The target was a PadR-type transcription regulator, from a protein family known for binding DNA. The site lay across helices, loops and strands, where a patch of tyrosines and aliphatic side chains was bordered by arginines.

Target sequence: MVSSAPFRMTEQAYLVLLALSGEPLHGYAVIRSVRDLSGGRTRLGAGTLYGNLDRLVAAGLVEPTGEEVVDGRLRRYYRATDDGRRAARAETLRLAELAERARRSLSRGAGRGAADGLAGSGA

The starting binder, a helical miniprotein of 92 residues: SDKKEIIIKILEALIDSAQEELDKIMDLLDDKDIDDKDNKEILEMLKELYEKVEELIKFFKENNLDPKRLKQAEFLKYIIEVVEDEVEKEEQ

Co-folded model of the target and the binder:
Amino acid sequence: MVSSAPFRMTEQAYLVLLALSGEPLHGYAVIRSVRDLSGGRTRLGAGTLYGNLDRLVAAGLVEPTGEEVVDGRLRRYYRATDDGRRAARAETLRLAELAERARRSLSRGAGRGAADGLAGSGA
Amino acid sequence: SDKKEIIIKILEALIDSAQEELDKIMDLLDDKDIDDKDNKEILEMLKELYEKVEELIKFFKENNLDPKRLKQAEFLKYIIEVVEDEVEKEEQ
């Protein structure tokens, strides 16, 4: 059987993975962490969180850390796996490289030539 | 059959509605001290929502319906429980 479609790293999945790359978190804590990490730009709902966690767990990038009953209530936490942390670092590097290319493209008409010329014309 | 398809669409709408209601409650909790509702009212909203979600879960199990939707409803129930715990801790 050919495996299912490969995992695609979306921005939401990346933010969830980042949130889980430190201490294990329960689902509500992940929602709050993603909001903080994105500067308030990304607000996950419960359904969207479920979808992202499901995909990340299926991809082996996140794992539940166990379930316990505390004071009659279920406690379920998640964390990034070693593969998950490696994927987060790789995506961070990819995004950094893309940002650098964008910075160079956006500055070529105004800054790149001027900076080179100013350094050479300091006379 | 048409009946089964209609029931599935209704259940999907009910799950979506419960998720939207929980999201609104979480938004109320995230508003820094500007929230006009007290924690008591929020806890009552959460308890009512929890009961609705439990009824959905029971219906899915009794009718052997889509396992993916059942897992979604169980996840929603779990989030409600954790949010309740967080609100109760703030009153301590």
């Amino acid at each position: 059987m050919v495996s299912s479609a490969p995992f695609r790293m979306t921005e939401q999945a990346y933010l969830v993975l980042l949130a889980l790359s430190g201490e294990p978190l329960h689902g509500y804590a992940v929602i709050r962490s993603v909001r903080d990490l994105s500067g308030g730009r990304t607000r996950l709902g419960a359904g969207t969180l479920y979808g992202n966690l499901d995909r990340l767990v299926a991809a082996g990038l996140v794992e539940p850390t166990g379930e316990e009953v505390v004071d009659g209530r279920l406690r379920r936490y998640y964390r990034a796996t070693d593969d998950g942390r490696r994927a987060a670092r790789a995506e961070t590097l990819r995004l950094a490289e893309l940002a650098e290319r964008a910075r160079r493209s956006l500055s070529r008409g105004a800054g790149r030539g001027a900076a080179d010329g100013l350094a050479g014309s300091g006379a | 059959s048409d009946k089964k398809e209609i029931i599935i669409k209704i259940l999907e709408a009910l799950i979506d509605s419960a998720q939207e209601e929980l999201d609104k409650i979480m938004d109320l909790l995230d508003d820094k001290d500007i929230d006009d509702k007290d924690n008591k009212e929020i806890l009552e909203m959460l308890k009512e929502l929890y009961e609705k979600v439990e009824e959905l879960i029971k219906f899915f199990k009794e009718n052997n319906l889509d396992p993916k939707r059942l897992k979604q409803a169980e996840f929603l129930k779990y989030i409600i429980e954790v949010v309740e715990d967080e609100v109760e801790k703030e009153e301590q």

Nothing was measured in a laboratory; every structure and outcome here was computed.

At the outset, the binder's first helix set Met26 against the target's Tyr28 and Ile31, while its third helix laid Phe75 over the target's Leu49, Tyr50 and Leu53. Acidic residues on both helices paired with the surrounding arginines.

## Candidate 1: positions 30 and 86

From what the model said, changing aspartate 30 to asparagine and glutamate 86 to arginine likely weakened binding greatly. The binder's Asp30 and Glu86 had formed salt bridges with the target's Arg35 and Arg32, respectively, and the candidate could not be placed reliably. Removing one negative charge and reversing another plausibly left it mismatched with this positive surface.

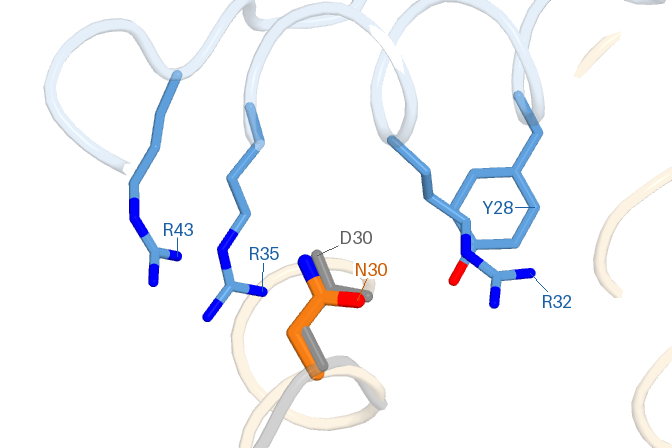
Aspartate 30 to asparagine, laid onto the earlier pose near the target's Tyr28, Arg32, Arg35 and Arg43, with the old side chain gray, the new one orange and target residues blue. Each close-up shows one of several predicted models, with close polar atoms joined by dashes; a bond that most other predictions lack is treated as absent in the text.

## Candidate 2: positions 27 and 81

After the changes of aspartate 27 to glutamine and glutamate 81 to asparagine, the binder was predicted to hold on about as tightly as the starting design, which remained the best so far. Position 27 lost its salt bridge to the target's Arg43, and position 81 its backbone hydrogen bond to the target's Arg73. Neither link appeared essential.

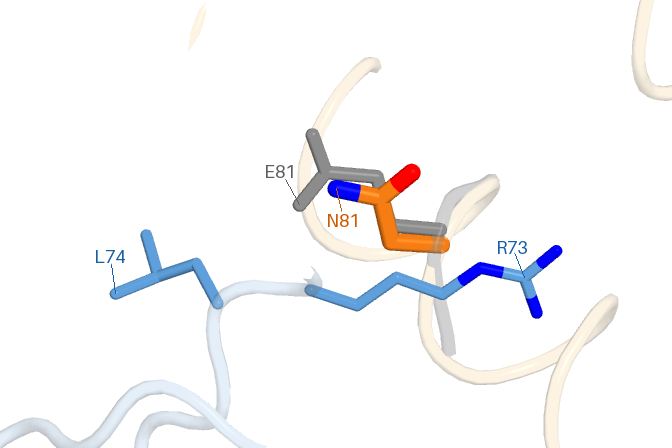
Glutamate 81 to asparagine, beside the target's Arg73 and Leu74.

## Candidate 3: positions 78 and 81

With tyrosine 78 changed to tryptophan and glutamate 81 to glycine, predicted binding was weaker than for the best design so far. The binder's Tyr78 had hydrogen-bonded to the backbone of the target's Gly27 and Arg76. Tryptophan rested against Leu74 and Arg76 without those bonds, and Gly81 only grazed the target's Arg73. The larger ring may have fitted this polar spot poorly.

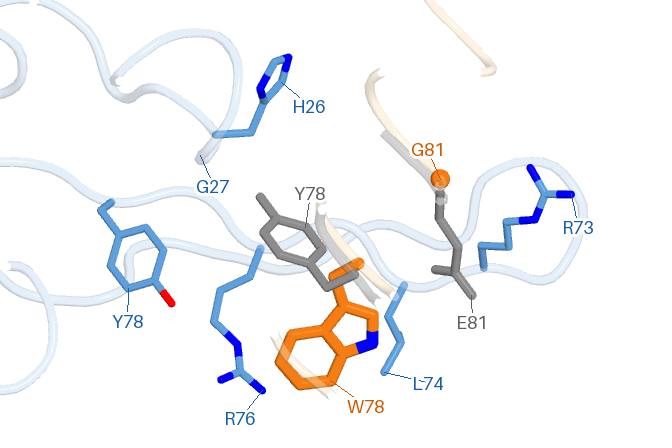
Tyrosine 78 to tryptophan and glutamate 81 to glycine, with the target's His26, Gly27, Arg73, Leu74, Arg76 and Tyr78.

## Candidate 4: positions 84 and 88

The model suggested that changing glutamate 84 to glutamine and glutamate 88 to aspartate likely had little effect on binding. The binder's Gln84 replaced a salt bridge to the target's Arg73 with a hydrogen bond, apparently an adequate substitute. Position 88 made no lasting contact in either form.

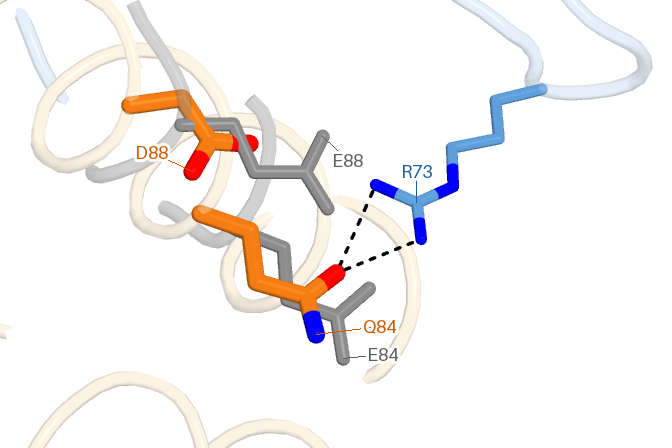
Glutamate 84 to glutamine and glutamate 88 to aspartate, with the target's Arg73.

## Candidate 5: positions 27 and 78

After the changes of aspartate 27 to glutamate and tyrosine 78 to glutamate, the binder was predicted to hold on far more tightly, and both were carried forward in the new best design so far. The binder's Glu78 gave up tyrosine's backbone hydrogen bonds but formed a salt bridge with the target's Arg76, whereas Glu27 scarcely reached Arg43. Nearby, the binder's Ile79 shifted from the target's Gly27 to Tyr28 and Ala46, and its Gln19 met the target's Gly47. The new charge pair and resettled packing offered a likely explanation, although neither change was tested alone.

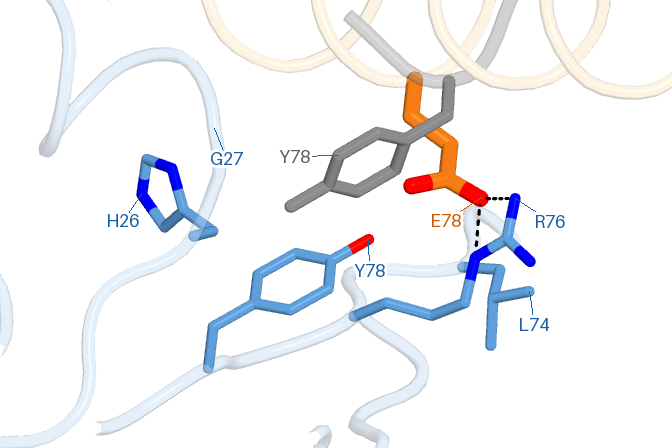
Tyrosine 78 to glutamate, with the target's His26, Gly27, Leu74, Arg76 and Tyr78.

## Candidate 6: positions 26 and 81

With methionine 26 changed to isoleucine and glutamate 81 to proline, predicted binding was far weaker than for the best design so far. The binder's Ile26 still met the target's Tyr28 and Ile31, but Pro81 lacked the backbone hydrogen bond to Arg73. The binder's Asp30 also lost a salt bridge to the target's Arg43, and its Ile79 left Ala46. Proline may have strained the third helix, though the branched isoleucine could also have contributed.

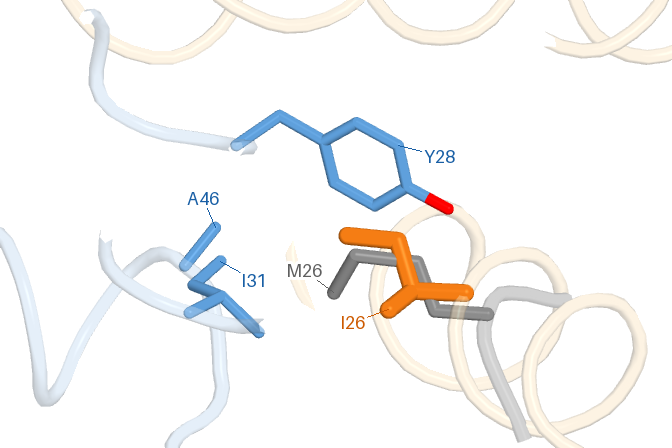
Methionine 26 to isoleucine, with the target's Tyr28, Ile31 and Ala46.

## Candidate 7: positions 23 and 75

According to the model, changing aspartate 23 to proline and phenylalanine 75 to alanine likely diminished binding sharply. No dependable arrangement of the complex emerged. The binder's Asp23 had hydrogen-bonded to the backbone of the target's Ala46, and Phe75 had covered Leu49, Tyr50 and Leu53. Disturbing the first helix while stripping hydrophobic bulk from the third probably undermined both footholds.

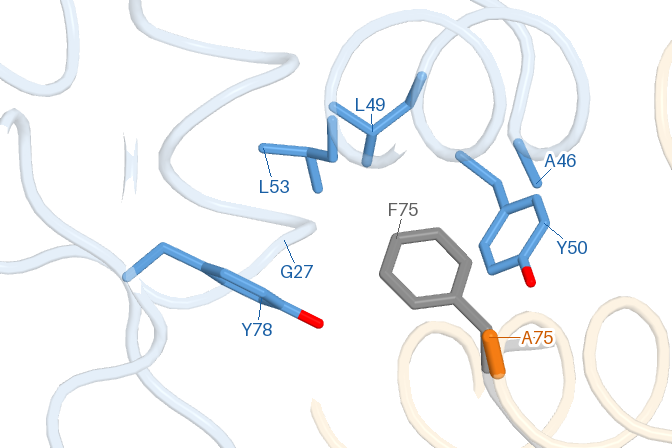
Phenylalanine 75 to alanine, with the target's Gly27, Ala46, Leu49, Tyr50, Leu53 and Tyr78.

## Candidate 8: positions 78 and 79

After the changes of glutamate 78 to proline and isoleucine 79 to leucine, the binder was expected to hold on more loosely than the best design so far. Its Pro78 still touched the target's Arg76 but could form no salt bridge. Leu79 added the target's Gly27 and Leu49 to its neighbours, yet this broader contact apparently did not offset the lost charge or a proline within the helix.

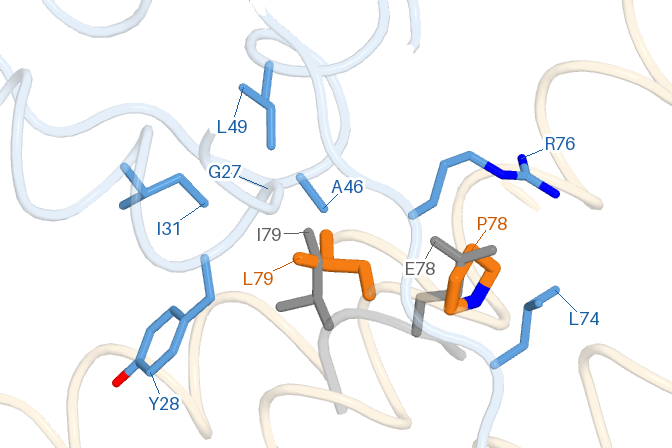
Isoleucine 79 to leucine and glutamate 78 to proline, with the target's Gly27, Tyr28, Ile31, Ala46, Leu49, Leu74 and Arg76.

## Candidate 9: positions 27 and 79

With glutamate 27 changed to leucine and isoleucine 79 to arginine, predicted binding was much weaker, and the model found no convincing placement. The binder's Glu27 had hardly touched the target, whereas Ile79 had nestled against the target's Tyr28 and Ala46. A long, charged side chain in that nonpolar space was the likelier cause.

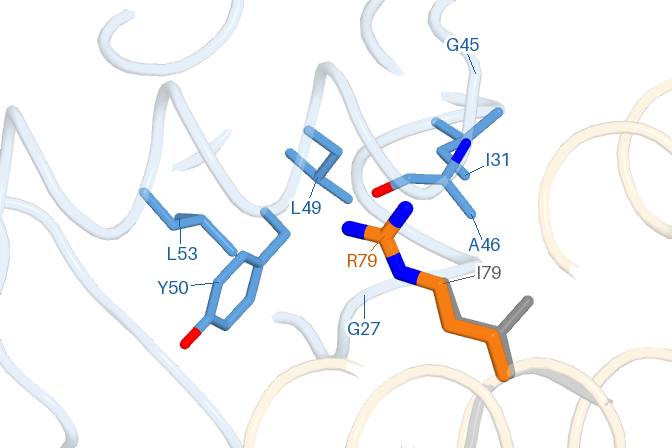
Isoleucine 79 to arginine, laid onto the earlier pose near the target's Gly27, Ile31, Gly45, Ala46, Leu49, Tyr50 and Leu53.

## Candidate 10: positions 81 and 82

From what the model said, changing glutamate 81 to glycine and valine 82 to alanine likely enhanced binding, and this candidate became the best design so far, carrying both forward. Gly81 lost the backbone hydrogen bond to the target's Arg73, and Ala82 kept Tyr28 while releasing His26 and Arg75. Elsewhere, the binder's own Tyr50, on its second helix, met the target's Arg73, and its Ile79 regained Gly27. Smaller side chains may have let the binder settle differently, but the contacts did not clearly explain the gain. Glycine 81 had also appeared in the weaker candidate 3, so it was no guarantee of improvement.

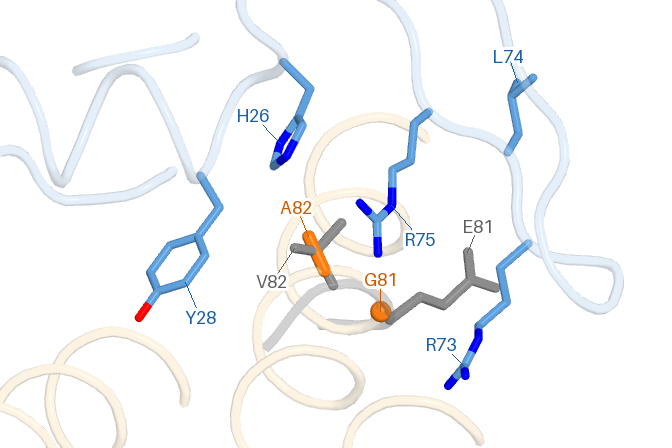
Valine 82 to alanine and glutamate 81 to glycine, with the target's His26, Tyr28, Arg73, Leu74 and Arg75.

## Candidate 11: positions 26 and 71

After the changes of methionine 26 to glycine and lysine 71 to valine, the binder was predicted to grip more loosely than the best design so far. Its Val71 leaned on the target's Tyr50, which lysine had only brushed, but Gly26 lost contact with Tyr28 and Ile31. Leaving that hydrophobic surface uncovered probably outweighed the new contact.

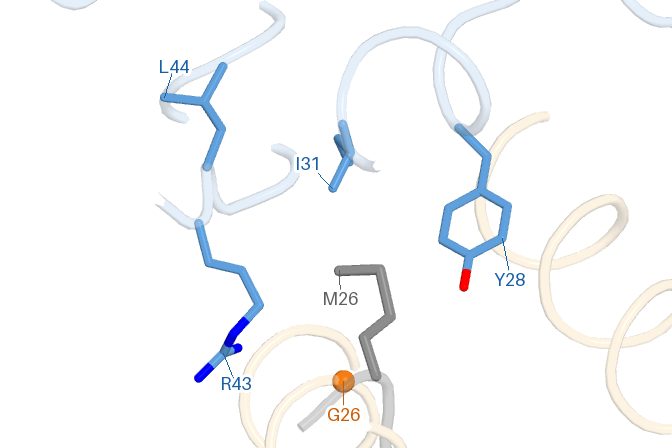
Methionine 26 to glycine, with the target's Tyr28, Ile31, Arg43 and Leu44.

## Candidate 12: positions 83 and 85

With valine 83 changed to alanine and aspartate 85 to threonine, predicted binding was about the same as for the best design so far. The binder's Ala83 still reached the target's Tyr28, while Thr85 gave up salt bridges to Arg73 and Arg75. Those pairs may have been worth little because water competes well for charges at an interface's edge.

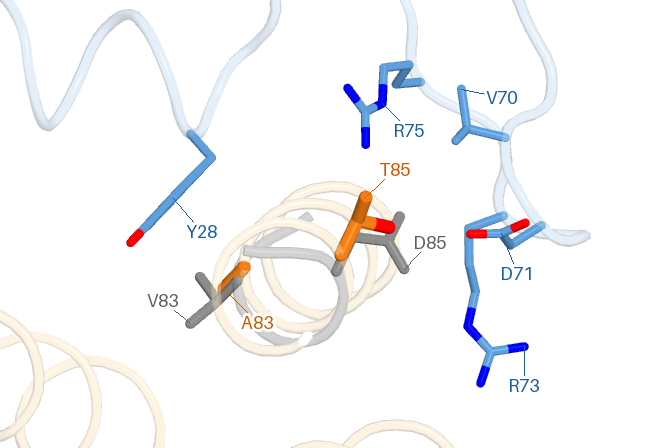
Aspartate 85 to threonine and valine 83 to alanine, with the target's Tyr28, Val70, Asp71, Arg73 and Arg75.

## Candidate 13: positions 75 and 86

The model indicated that changing phenylalanine 75 to alanine and glutamate 86 to glutamine likely diminished binding. The binder's Ala75 kept the target's Tyr50 but lost Leu49 and Leu53. Gln86 stayed against the target's Tyr28 without the salt bridge to Arg32. Either loss could have mattered, and a new salt bridge from the binder's Lys71 to the target's Asp54 did not make up for them.

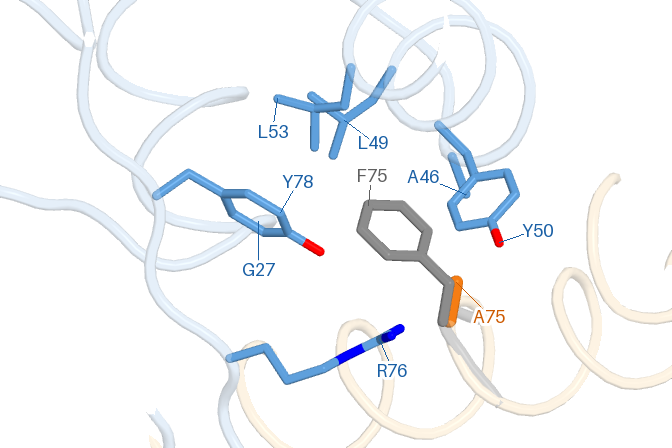
Phenylalanine 75 to alanine, with the target's Gly27, Ala46, Leu49, Tyr50, Leu53, Arg76 and Tyr78.

## Candidate 14: positions 22 and 75

After the changes of leucine 22 to isoleucine and phenylalanine 75 to glutamine, the binder was expected to hold on about as tightly as the best design so far. Position 22 remained marginal beside the target's Ala46. Like alanine, Gln75 kept only the target's Tyr50, and the binder's Lys71 again paired with Asp54, but this time its Ile79 also reached that tyrosine. The aromatic ring thus seemed replaceable, suggesting that candidate 13 had suffered from alanine's smallness or the lost charge at position 86.

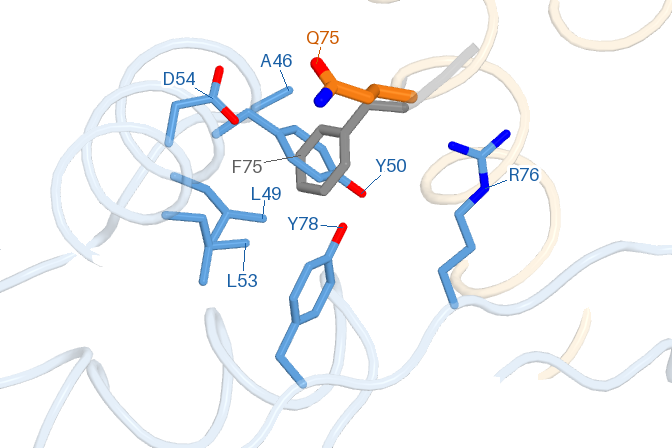
Phenylalanine 75 to glutamine, with the target's Ala46, Leu49, Tyr50, Leu53, Asp54, Arg76 and Tyr78.

## Candidate 15: positions 27 and 30

With glutamate 27 changed to lysine and aspartate 30 to serine, predicted binding roughly matched that of the best design so far. The binder's Lys27 brought a like charge near the target's Arg43. Ser30 lost the salt bridges to Arg35 and Arg43, though it touched the former and hydrogen-bonded to the latter. This tolerance pointed to the charge reversal at position 86 as the likelier problem in candidate 1.

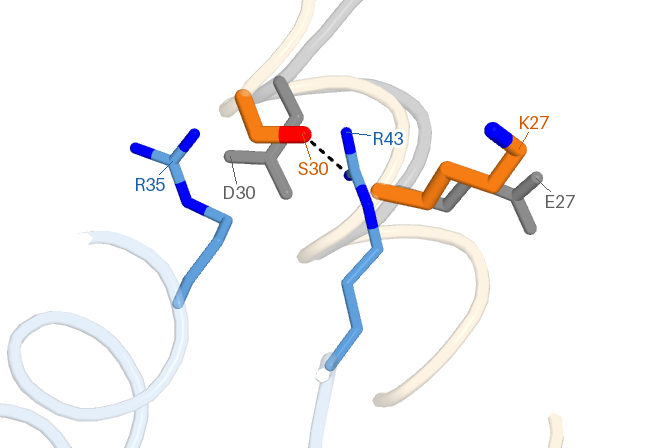
Aspartate 30 to serine and glutamate 27 to lysine, with the target's Arg35 and Arg43.

## Candidate 16: positions 23 and 30

By the model's account, changing aspartate 23 to leucine and aspartate 30 to tyrosine likely left binding much as it was. The binder's Leu23 lost the hydrogen bond to the target's Ala46 backbone, and Tyr30 traded salt bridges for contact with Arg32 and Arg35. Compensation may have come from the binder's Gln19, which bonded to the target's Gly47 backbone, and its Glu27, which paired with Arg43.

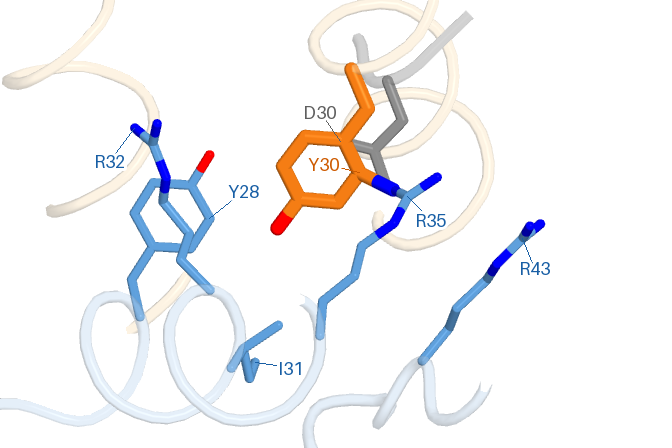
Aspartate 30 to tyrosine, with the target's Tyr28, Ile31, Arg32, Arg35 and Arg43.

## The resulting design

Candidate 10 was the best overall, with a confidently modelled interface and predicted binding far stronger than at the start. It carried aspartate 27 to glutamate, tyrosine 78 to glutamate, glutamate 81 to glycine and valine 82 to alanine.

Final sequence: SDKKEIIIKILEALIDSAQEELDKIMELLDDKDIDDKDNKEILEMLKELYEKVEELIKFFKENNLDPKRLKQAEFLKEIIGAVEDEVEKEEQ

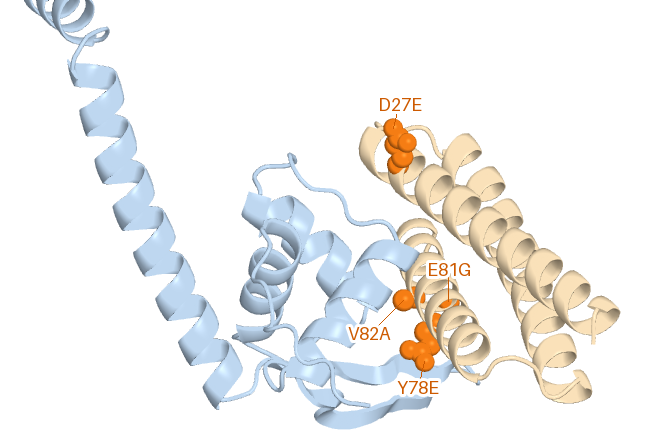
The whole final complex, with the target pale blue, the binder pale orange and side chains that differ from the start as orange spheres.

## What the target wanted

Although changes always came in pairs, the predictions favored a hydrophobic centre with selected acidic partners around it. In the centre, the binder's Met26 and Ile79 covered the target's Tyr28 and Ile31, with Ile79 also reaching Gly27 and Ala46. Binder position 75, facing the target's Tyr50, accepted phenylalanine or glutamine, and small residues at 81 and 82 did well together.

The best-supported acids were the binder's Glu78, opposite the target's Arg76, and Glu86, opposite Arg32. Other salt bridges seemed negotiable, since binder positions 23, 27, 30, 84 and 85 each tolerated a neutral residue.

The predictions argued against proline in the contacting helices, arginine at binder position 79 or 86, tryptophan at 78, alanine at 75, and glycine or isoleucine in place of Met26.